User: The target is a phage gp6-like head-tail connector protein from Collinsella, possibly just one domain of it, and the binder is an antibody Fv.

Target sequence: MALVDKVRRKLRVIYRDDEVNERIDEIMEQADSDLRSMLGITEHSFTFEDGGTEQALFLAYCFYEWNDALDDFEVNYAEKIAKCRDRWLAVEYAQKAASAEL

Starting Fv: VH: QVQLVQSGAEVKKPGASVKVSCKASGYLDPIDEINWVRQATGQGLEWMGGMFPVGIIIGYAQKFQGRVTMTTNTAISTAYMELSSLRSEDTAVYYCVREGWKELPDGVLELFDPWGQGTLVTVSS VL: QSVLTQPPSASGTPGQRVTISCSGSSSNIRIDYVSWYQQLPGTAPKLLIYSDNYRPSGVPDRFSGSKSGTSASLAIGGLQSEDEADYYCAAWVLSSKIIRVFGGGTRLTVL

Predicted starting complex, target first:
Amino acid sequence: MALVDKVRRKLRVIYRDDEVNERIDEIMEQADSDLRSMLGITEHSFTFEDGGTEQALFLAYCFYEWNDALDDFEVNYAEKIAKCRDRWLAVEYAQKAASAEL
Amino acid sequence: QVQLVQSGAEVKKPGASVKVSCKASGYLDPIDEINWVRQATGQGLEWMGGMFPVGIIIGYAQKFQGRVTMTTNTAISTAYMELSSLRSEDTAVYYCVREGWKELPDGVLELFDPWGQGTLVTVSS
Amino acid sequence: QSVLTQPPSASGTPGQRVTISCSGSSSNIRIDYVSWYQQLPGTAPKLLIYSDNYRPSGVPDRFSGSKSGTSASLAIGGLQSEDEADYYCAAWVLSSKIIRVFGGGTRLTVL
């Protein structure tokens, strides 16, 4: 199941008209950009299609934006965001350490 | 892993109201959904309505519109279903059920699991 | 009366394959996101199949689901005596914004 289909399912969006599809695409683009910044994801090859905690946060972000409640997203997911950010920071440090030894 | 624990059985008279609680033990994601499904003795499953733990109503089945109210107390991870103007045909086991997702390495998949243990509501004069 | 129609009963003998159908009450009703539940006597329903054909962990692979347009099917291969239970489908129905609909249920007897 593609990520856009998971988003539509979570939002309970039944209708498939162009205006609704365009808004969903815009929300998903915003989610991709904001979550990469929020989680410290610097790997360009990373995609939210890969699943895990990052995909769960992506779905939650889209839900909150769709319901005009995005301000509450960081508060409600603070612990999950922090854990995910710490993991990405550890990846970055390991990559820097490996590069420095070359 | 979340478990849903419901309040105990109730006996009510016609015209009264009942409020059934559903407490989540363990982590419940704020965008998981809590749904209510009932089953009269020897009958099938009937969806009543659902809401998010943060208090946003997904909707009520048309049959129950005007008689059912679903609420949450997020501080204690508890959802409530209140059914008013009770009549004998409301005698049933009432279940809460989570609609959440399973985080897998290659994606998340939604599932309607777990179910609460059920709450028998008996409406008799 | 349910929008999703299931046969009220089904039967089979141990080792056989049994299918249980679930369809919209008219040919114009499309169903999506089909799930299947097993209910043993005196217990809450248990999830067998979700998202049309996915099995949760702990459900044997002899249970399978399929969907086409307006109908869905649960197949039980290698039928066992402990499979005697009530089986329910549930789905989103296109005429409904956000409501999940259950089928009327099928009582499976293992002879």
């Amino acid at each position: 199941m593609a990520l856009v289909d998971k988003v539509r399912r979570k939002l309970r969006v039944i209708y498939r008209d162009d205006e609704v599809n365009e808004r969903i695409d815009e929300i998903m683009e915003q989610a991709d950009s904001d979550l990469r910044s929020m989680l410290g994801i610097t790997e360009h090859s990373f995609t939210f299609e890969d699943g895990g905690t990052e995909q769960a946060l992506f779905l939650a972000y889209c839900f909150y934006e769709w319901n005009d409640a995005l301000d509450d997203f960081e508060v409600n997911y603070a612990e999950k965001i922090a854990k995910c950010r710490d993991r990405w920071l550890a990846v970055e440090y390991a990559q820097k350490a490996a590069s420095a030894e070359l | 892993q979340v478990q849903l624990v419901q309040s105990g059985a109730e006996v009510k008279k016609p015209g009264a109201s009942v409020k059934v609680s559903c407490k989540a033990s363990g982590y419940l994601d704020p965008i998981d959904e809590i749904n209510w499904v009932r089953q009269a003795t020897g009958q099938g499953l009937e969806w009543m309505g659902g809401m998010f733990p943060v208090g946003i109503i997904i909707g009520y089945a048309q049959k129950f519109q005007g008689r059912v109210t679903m609420t949450t107390n997020t501080a204690i991870s508890t959802a409530y279903m209140e059914l008013s103007s009770l009549r004998s045909e409301d005698t049933a086991v009432y279940y809460c059920v989570r609609e959440g997702w399973k985080e897998l390495p290659d994606g998340v998949l939604e599932l309607f699991d777990p179910w609460g243990q059920g709450t028998l509501v008996t409406v008799s004069s | 009366q349910s929008v999703l129609t299931q046969p009220p009963s089904a039967s089979g003998t141990p080792g056989q394959r049994v299918t249980i159908s679930c369809s919209g009450s008219s040919s114009n009703i499309r169903i999506d996101y089909v799930s299947w539940y097993q209910q043993l006597p005196g217990t809450a329903p248990k999830l067998l199949i979700y998202s049309d054909n996915y099995r949760p962990s702990g459900v044997p692979d002899r249970f399978s689901g399929s969907k086409s347009g307006t109908s869905a099917s649960l197949a039980i291969g290698g039928l066992q005596s402990e499979d005697e239970a009530d089986y329910y489908c549930a789905a989103w129905v296109l005429s409904s914004k956000i409501i999940r609909v259950f089928g009327g249920g099928t009582r499976l007897t293992v002879l």

Where is the site?

Expert: It spans a basic stretch (Lys6, Arg9, Lys10, Arg12), a largely hydrophobic helical patch (Ala56, Leu59, Ala60, Phe63, Tyr64), and Tyr77 and Lys80. Binder residues are marked HC or LC for heavy or light chain and numbered sequentially along each chain; unmarked residues are the target's. All structures and binding effects here are predictions, so experiments could disagree.

User: LC Tyr33 rests against Met1 and Arg9. What does LC Y33K do?

Expert: The variant is less likely to bind, by the model, and has no reliable placement. A positive charge beside Arg9 is probably unwelcome.

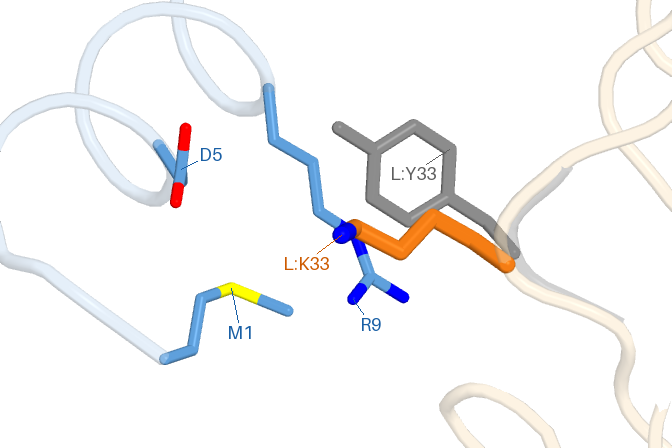
LC Y33K near Met1, Asp5 and Arg9, with the old side chain gray, the new one orange and target residues blue. These views use one predicted model apiece and draw its polar contacts as dashes; the text goes by what most predictions agree on, which may be fewer bonds.

User: HC Glu33 forms salt bridges with Lys10 and Arg12. How about HC E33Y?

Expert: Binding becomes less likely, by the model, and the pose is uncertain. Tyrosine is bulky and neutral, so it presumably cannot replace an acid between two basic residues.

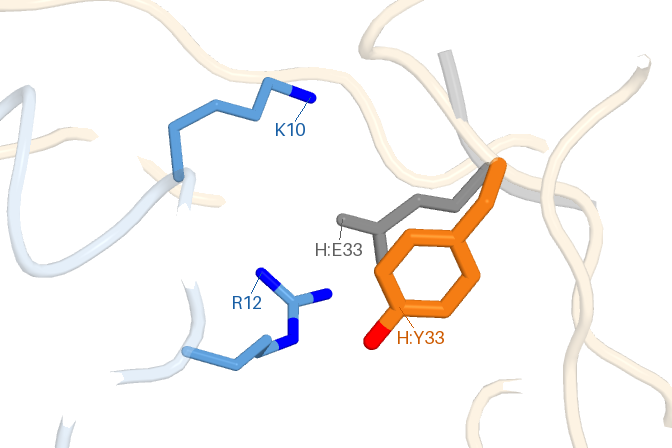
HC E33Y beside Lys10 and Arg12.

User: The next round combines HC D29E, E33D and F52K with LC S51R. HC Asp29 hydrogen-bonds to Tyr77 and pairs with Lys80, HC Glu33 has its salt bridges, HC Phe52 meets Phe63, and LC Ser51 has no stable contact.

Expert: This combination is far less likely to bind, by the model, with no dependable pose. Resizing the acids may misalign their salt bridges, and the lysine brings positive charge near Lys10 and Arg12, but these effects cannot be separated.

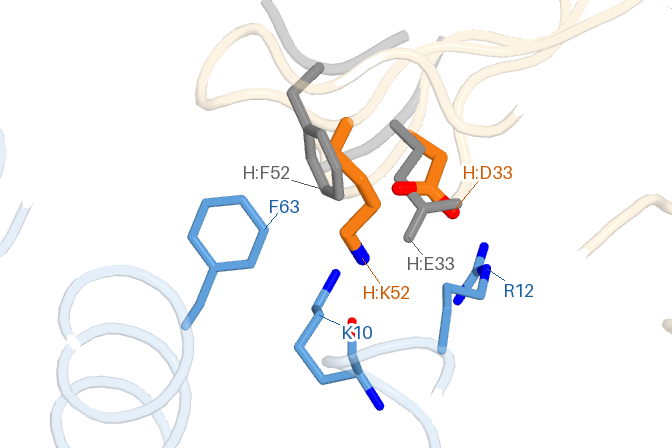
HC F52K and E33D with Lys10, Arg12 and Phe63.

User: What about HC I57G with LC D52N? Neither original residue holds a contact with the target.

Expert: By the model, the pair is much less likely to bind, and its placement is unresolved. The contacts offer no explanation.

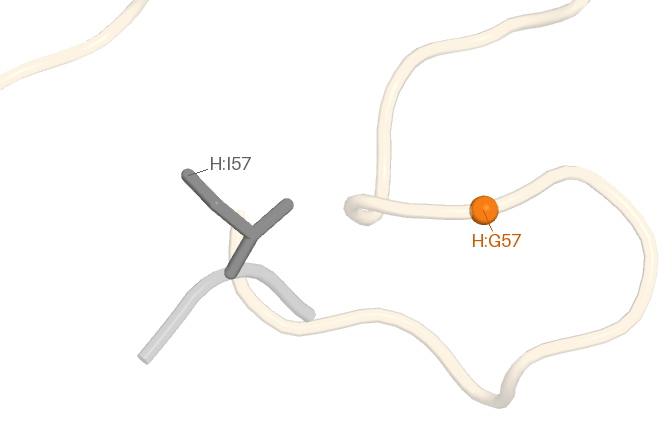
HC I57G, with no target residue close enough to show.

User: HC Gly107 grazes Lys6, Asp50, Gly51 and Gln55. And HC G107W?

Expert: It is less likely to bind, by the model, and no clear pose emerges. Tryptophan may crowd this spot or strain a loop that needs glycine's flexibility.

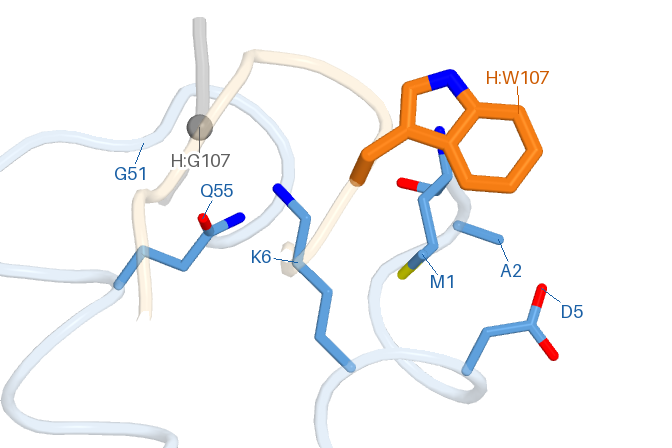
HC G107W near Lys6, Gly51 and Gln55.

User: Suppose LC D52N is paired with HC I58T, where the isoleucine brushes Arg12.

Expert: That design is more likely to bind, by the model, and becomes the running best, keeping both substitutions. HC Thr58 still only brushes Arg12, and LC Asn52 has no lasting contact. HC Glu110 gains a salt bridge to Arg12 while HC Glu33 loses its bridge to Lys10. That exchange does not clearly explain the gain.

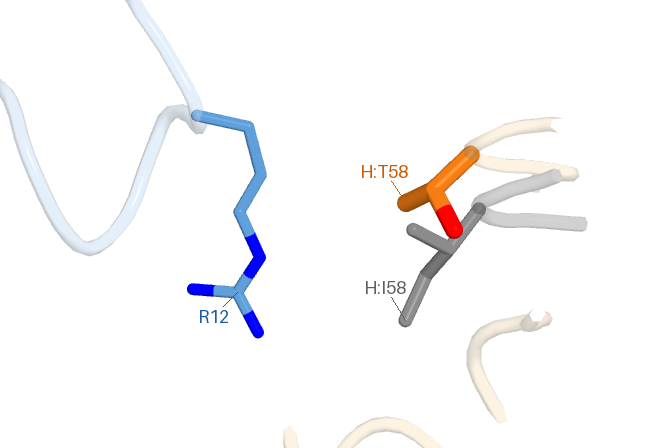
HC I58T next to Arg12.

User: Now HC G107L with LC W92R, S96T and I99L. LC Trp92 lies against Arg9 and Arg12. HC Gly107 skims Lys6, Gly51 and Gln55, LC Ser96 skims Tyr15, and LC Ile99 skims Ile14.

Expert: Against the running best, binding is far less likely, by the model, and the complex is poorly defined. An arginine facing two target arginines is one suspect, and bulk at HC 107 is another.

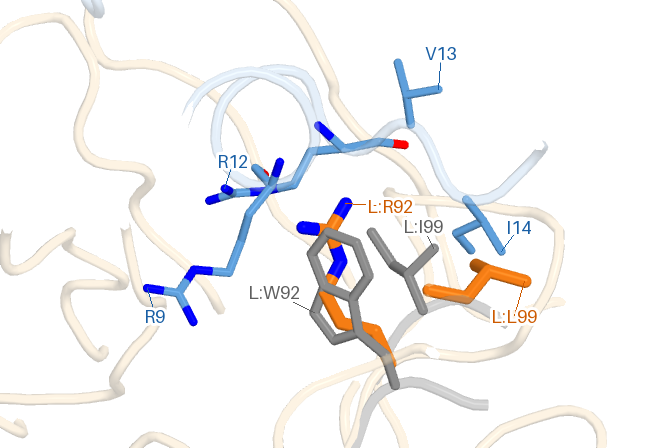
LC W92R and I99L by Arg9, Arg12, Val13 and Ile14.

User: HC Phe52 and HC Val54 both sit against Phe63. What follows from HC F52Q and V54S?

Expert: The Fv is much less likely to bind, by the model, and lacks a trustworthy pose. Two polar replacements probably strip the hydrophobic cover from Phe63.

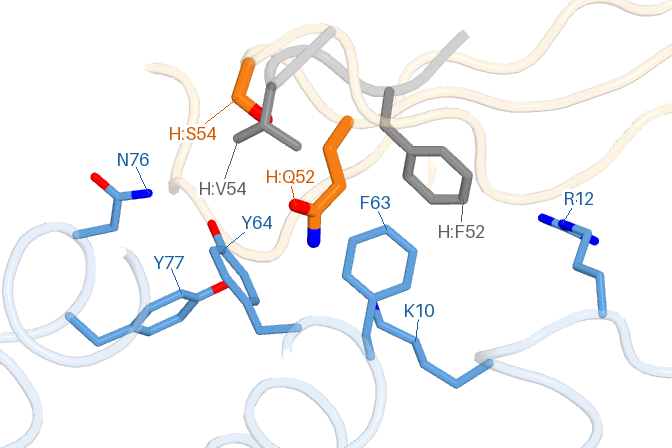
HC F52Q and V54S near Lys10, Arg12 and Phe63.

User: And HC D29M with LC S96Y? The aspartate engages Tyr77 and Lys80, while the serine just reaches Tyr15.

Expert: By the model, this one is far less likely to bind, with no settled placement. Methionine cannot keep the salt bridge to Lys80, though the added tyrosine may also contribute.

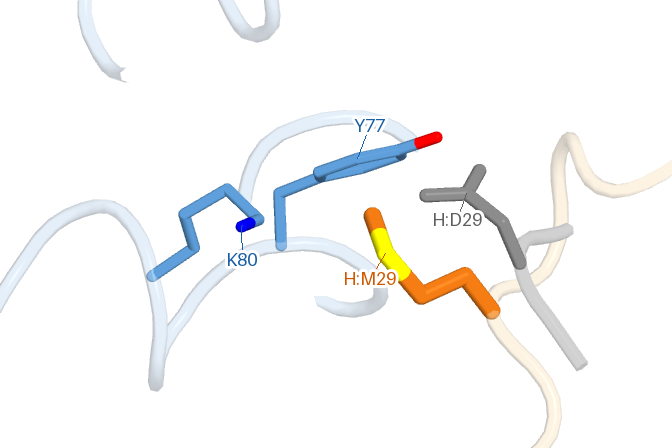
HC D29M beside Tyr77 and Lys80.

User: Consider HC L28I, P53L and I57G with LC Y33P. The three HC residues make no regular target contact, and LC Tyr33 leans on Arg9.

Expert: This set is more likely to bind, by the model, and all four substitutions enter the running best. The new HC residues remain without stable contacts, and LC Pro33 rests on Met1. LC Asp32 gains a salt bridge to Arg9, HC Phe52 reaches Lys10, and LC Ile98 meets Arg12. HC Glu110 loses its bridges to Lys10 and Arg12 and its packing against Arg9. The loops may have resettled, but no single substitution can take credit. HC I57G and LC D52N, unfavorable together earlier, now coexist, so context appears to matter.

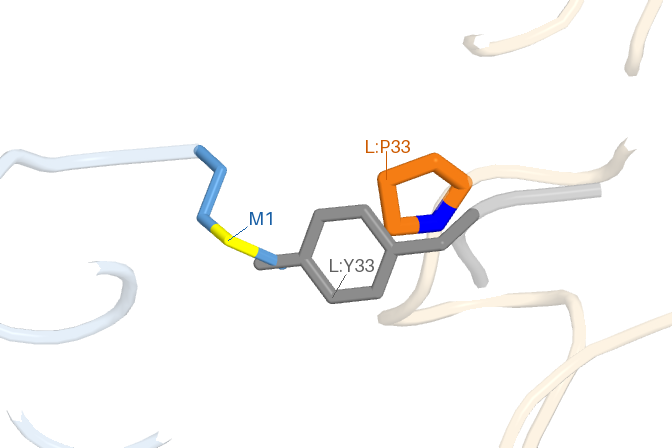
LC Y33P next to Met1.

User: LC Trp92 now lies against Arg9. What happens with LC W92L alone?

Expert: Binding is more likely, by the model, so the leucine joins the running best. It only grazes Arg9, and HC Trp101 loses its contact with Lys6. The contacts do not explain the improvement, but the large ring seems dispensable.

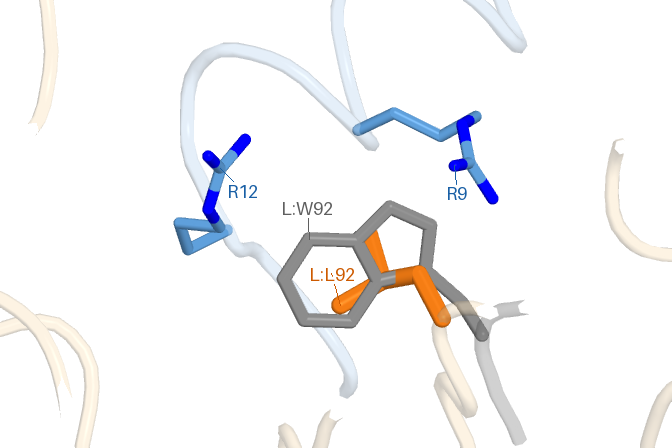
LC W92L near Arg9 and Arg12.

User: Next come HC P30Y and G107Y with LC D32S and S95L. HC Pro30 sits against Asn76 and Tyr77, and LC Asp32 pairs with Arg9. HC Gly107 still skims Lys6, Gly51 and Gln55, and LC Ser95 brushes Ile14.

Expert: The result is far less likely to bind, by the model, and cannot be placed with confidence. Serine gives up the charge pairing, while three larger side chains may crowd the interface. Any of these could be responsible.

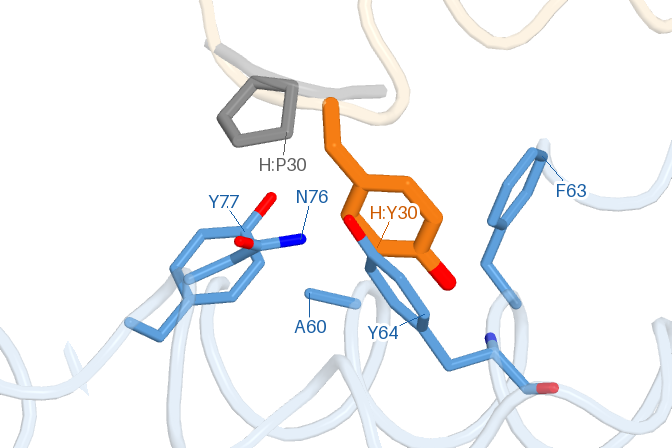
HC P30Y near Phe63, Tyr64, Asn76 and Tyr77.

User: HC Thr58 now rests on Arg12, and HC Glu99 forms a salt bridge with it. How do HC T58Y and E99Q fare?

Expert: Together they make a design that is more likely to bind, by the model, and both pass into the running best. HC Tyr58 lies against Arg12, which HC Gln99 only grazes. HC Glu33 regains its bridge to Lys10 and HC Trp101 regains Lys6, while HC Glu103 loses contact with Gly52. An aromatic ring can pair well with arginine, perhaps offsetting the lost charge, though neither substitution appears alone.

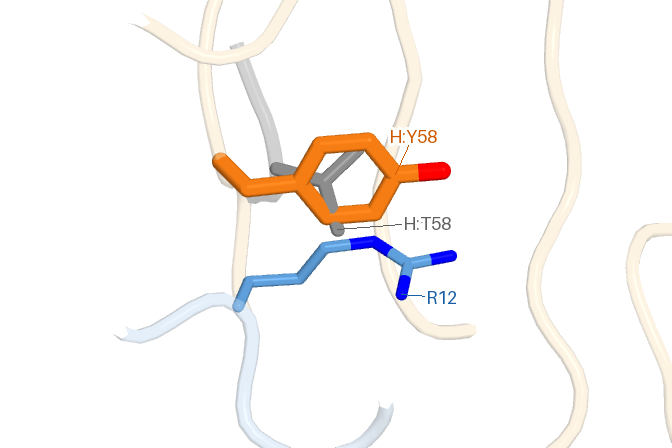
HC T58Y beside Arg12.

User: HC Glu103 hydrogen-bonds to Thr53, touches Ala56 and forms a salt bridge with Lys80. What about HC E103S?

Expert: That single substitution leaves the Fv much less likely to bind, by the model, with its pose in doubt. Serine is uncharged and probably too short to link Thr53 and Lys80.

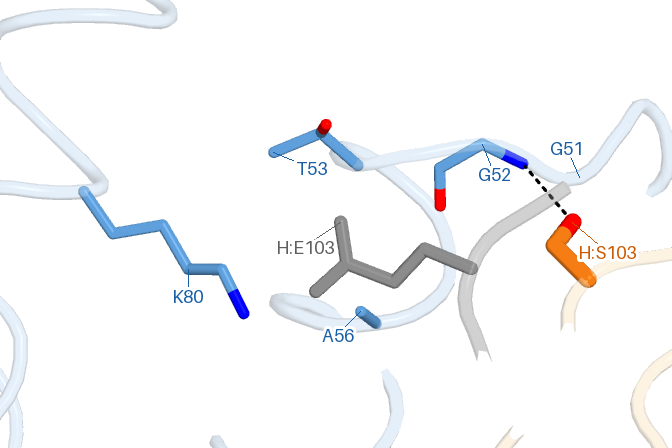
HC E103S with Thr53, Ala56 and Lys80.

User: And HC P30Y with W101Y? The proline meets Asn76 and Tyr77, and the tryptophan lies against Lys6, Lys10 and Leu59.

Expert: By the model, binding is far less likely. HC Tyr30 keeps Asn76 but loses Tyr77, HC Tyr101 makes only a hydrogen bond to Lys10, and HC Ile31 loses Tyr64. The new bond apparently cannot repay the lost packing, though the blame cannot be divided.

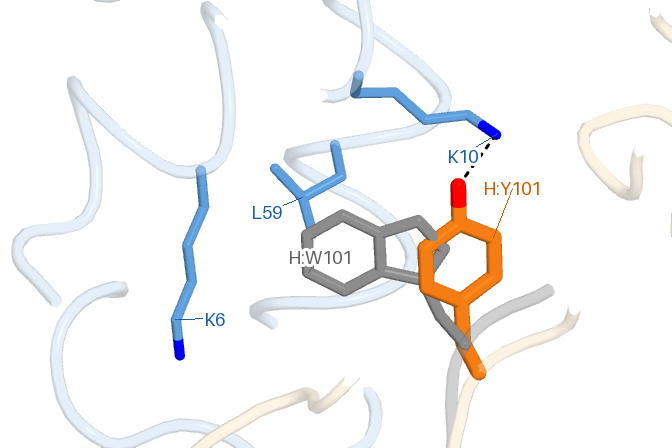
HC W101Y near Lys6, Lys10 and Leu59.

User: Which design is best overall, and what does this target want?

Expert: It is the design carrying HC L28I, P53L, I57G, I58Y and E99Q with LC Y33P, D52N and W92L. By the model, it is far more likely to bind than the start, and its interface is confidently predicted.

Final Fv: VH: QVQLVQSGAEVKKPGASVKVSCKASGYIDPIDEINWVRQATGQGLEWMGGMFLVGIGYGYAQKFQGRVTMTTNTAISTAYMELSSLRSEDTAVYYCVRQGWKELPDGVLELFDPWGQGTLVTVSS VL: QSVLTQPPSASGTPGQRVTISCSGSSSNIRIDPVSWYQQLPGTAPKLLIYSNNYRPSGVPDRFSGSKSGTSASLAIGGLQSEDEADYYCAALVLSSKIIRVFGGGTRLTVL

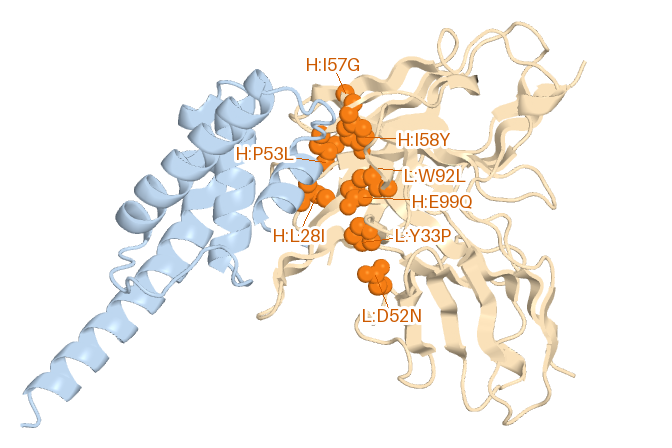
The final complex, with the target pale blue, the binder pale orange and side chains that differ from the start as orange spheres.

The predictions favor acids facing the target's basic residues: HC Asp29 and HC Glu103 at Lys80, HC Glu33 at Lys10 and Arg12, and HC Glu110 and LC Asp32 at Arg9. Single substitutions support HC Glu33 and HC Glu103 most directly, while the charge at HC 99 seems optional.

They also favor hydrophobic cover, with HC Ile31, Phe52 and Val54 around Phe63, HC Trp101 and Val108 on Leu59, and HC Pro30 on Tyr77. HC Tyr58, LC Leu94 and LC Ile98 surround Arg12, and leucine is preferred to tryptophan at LC 92. Backbone hydrogen bonds from HC Leu104, Pro105 and Val108 hold their loop against Gly52, Gly51, Lys6 and Gln55.

The predictions argue against bulk at HC 107 and new positive charge near Arg9 or Arg12. On evidence from combined substitutions only, they also disfavor polar replacements over Phe63 and tyrosine at HC 30.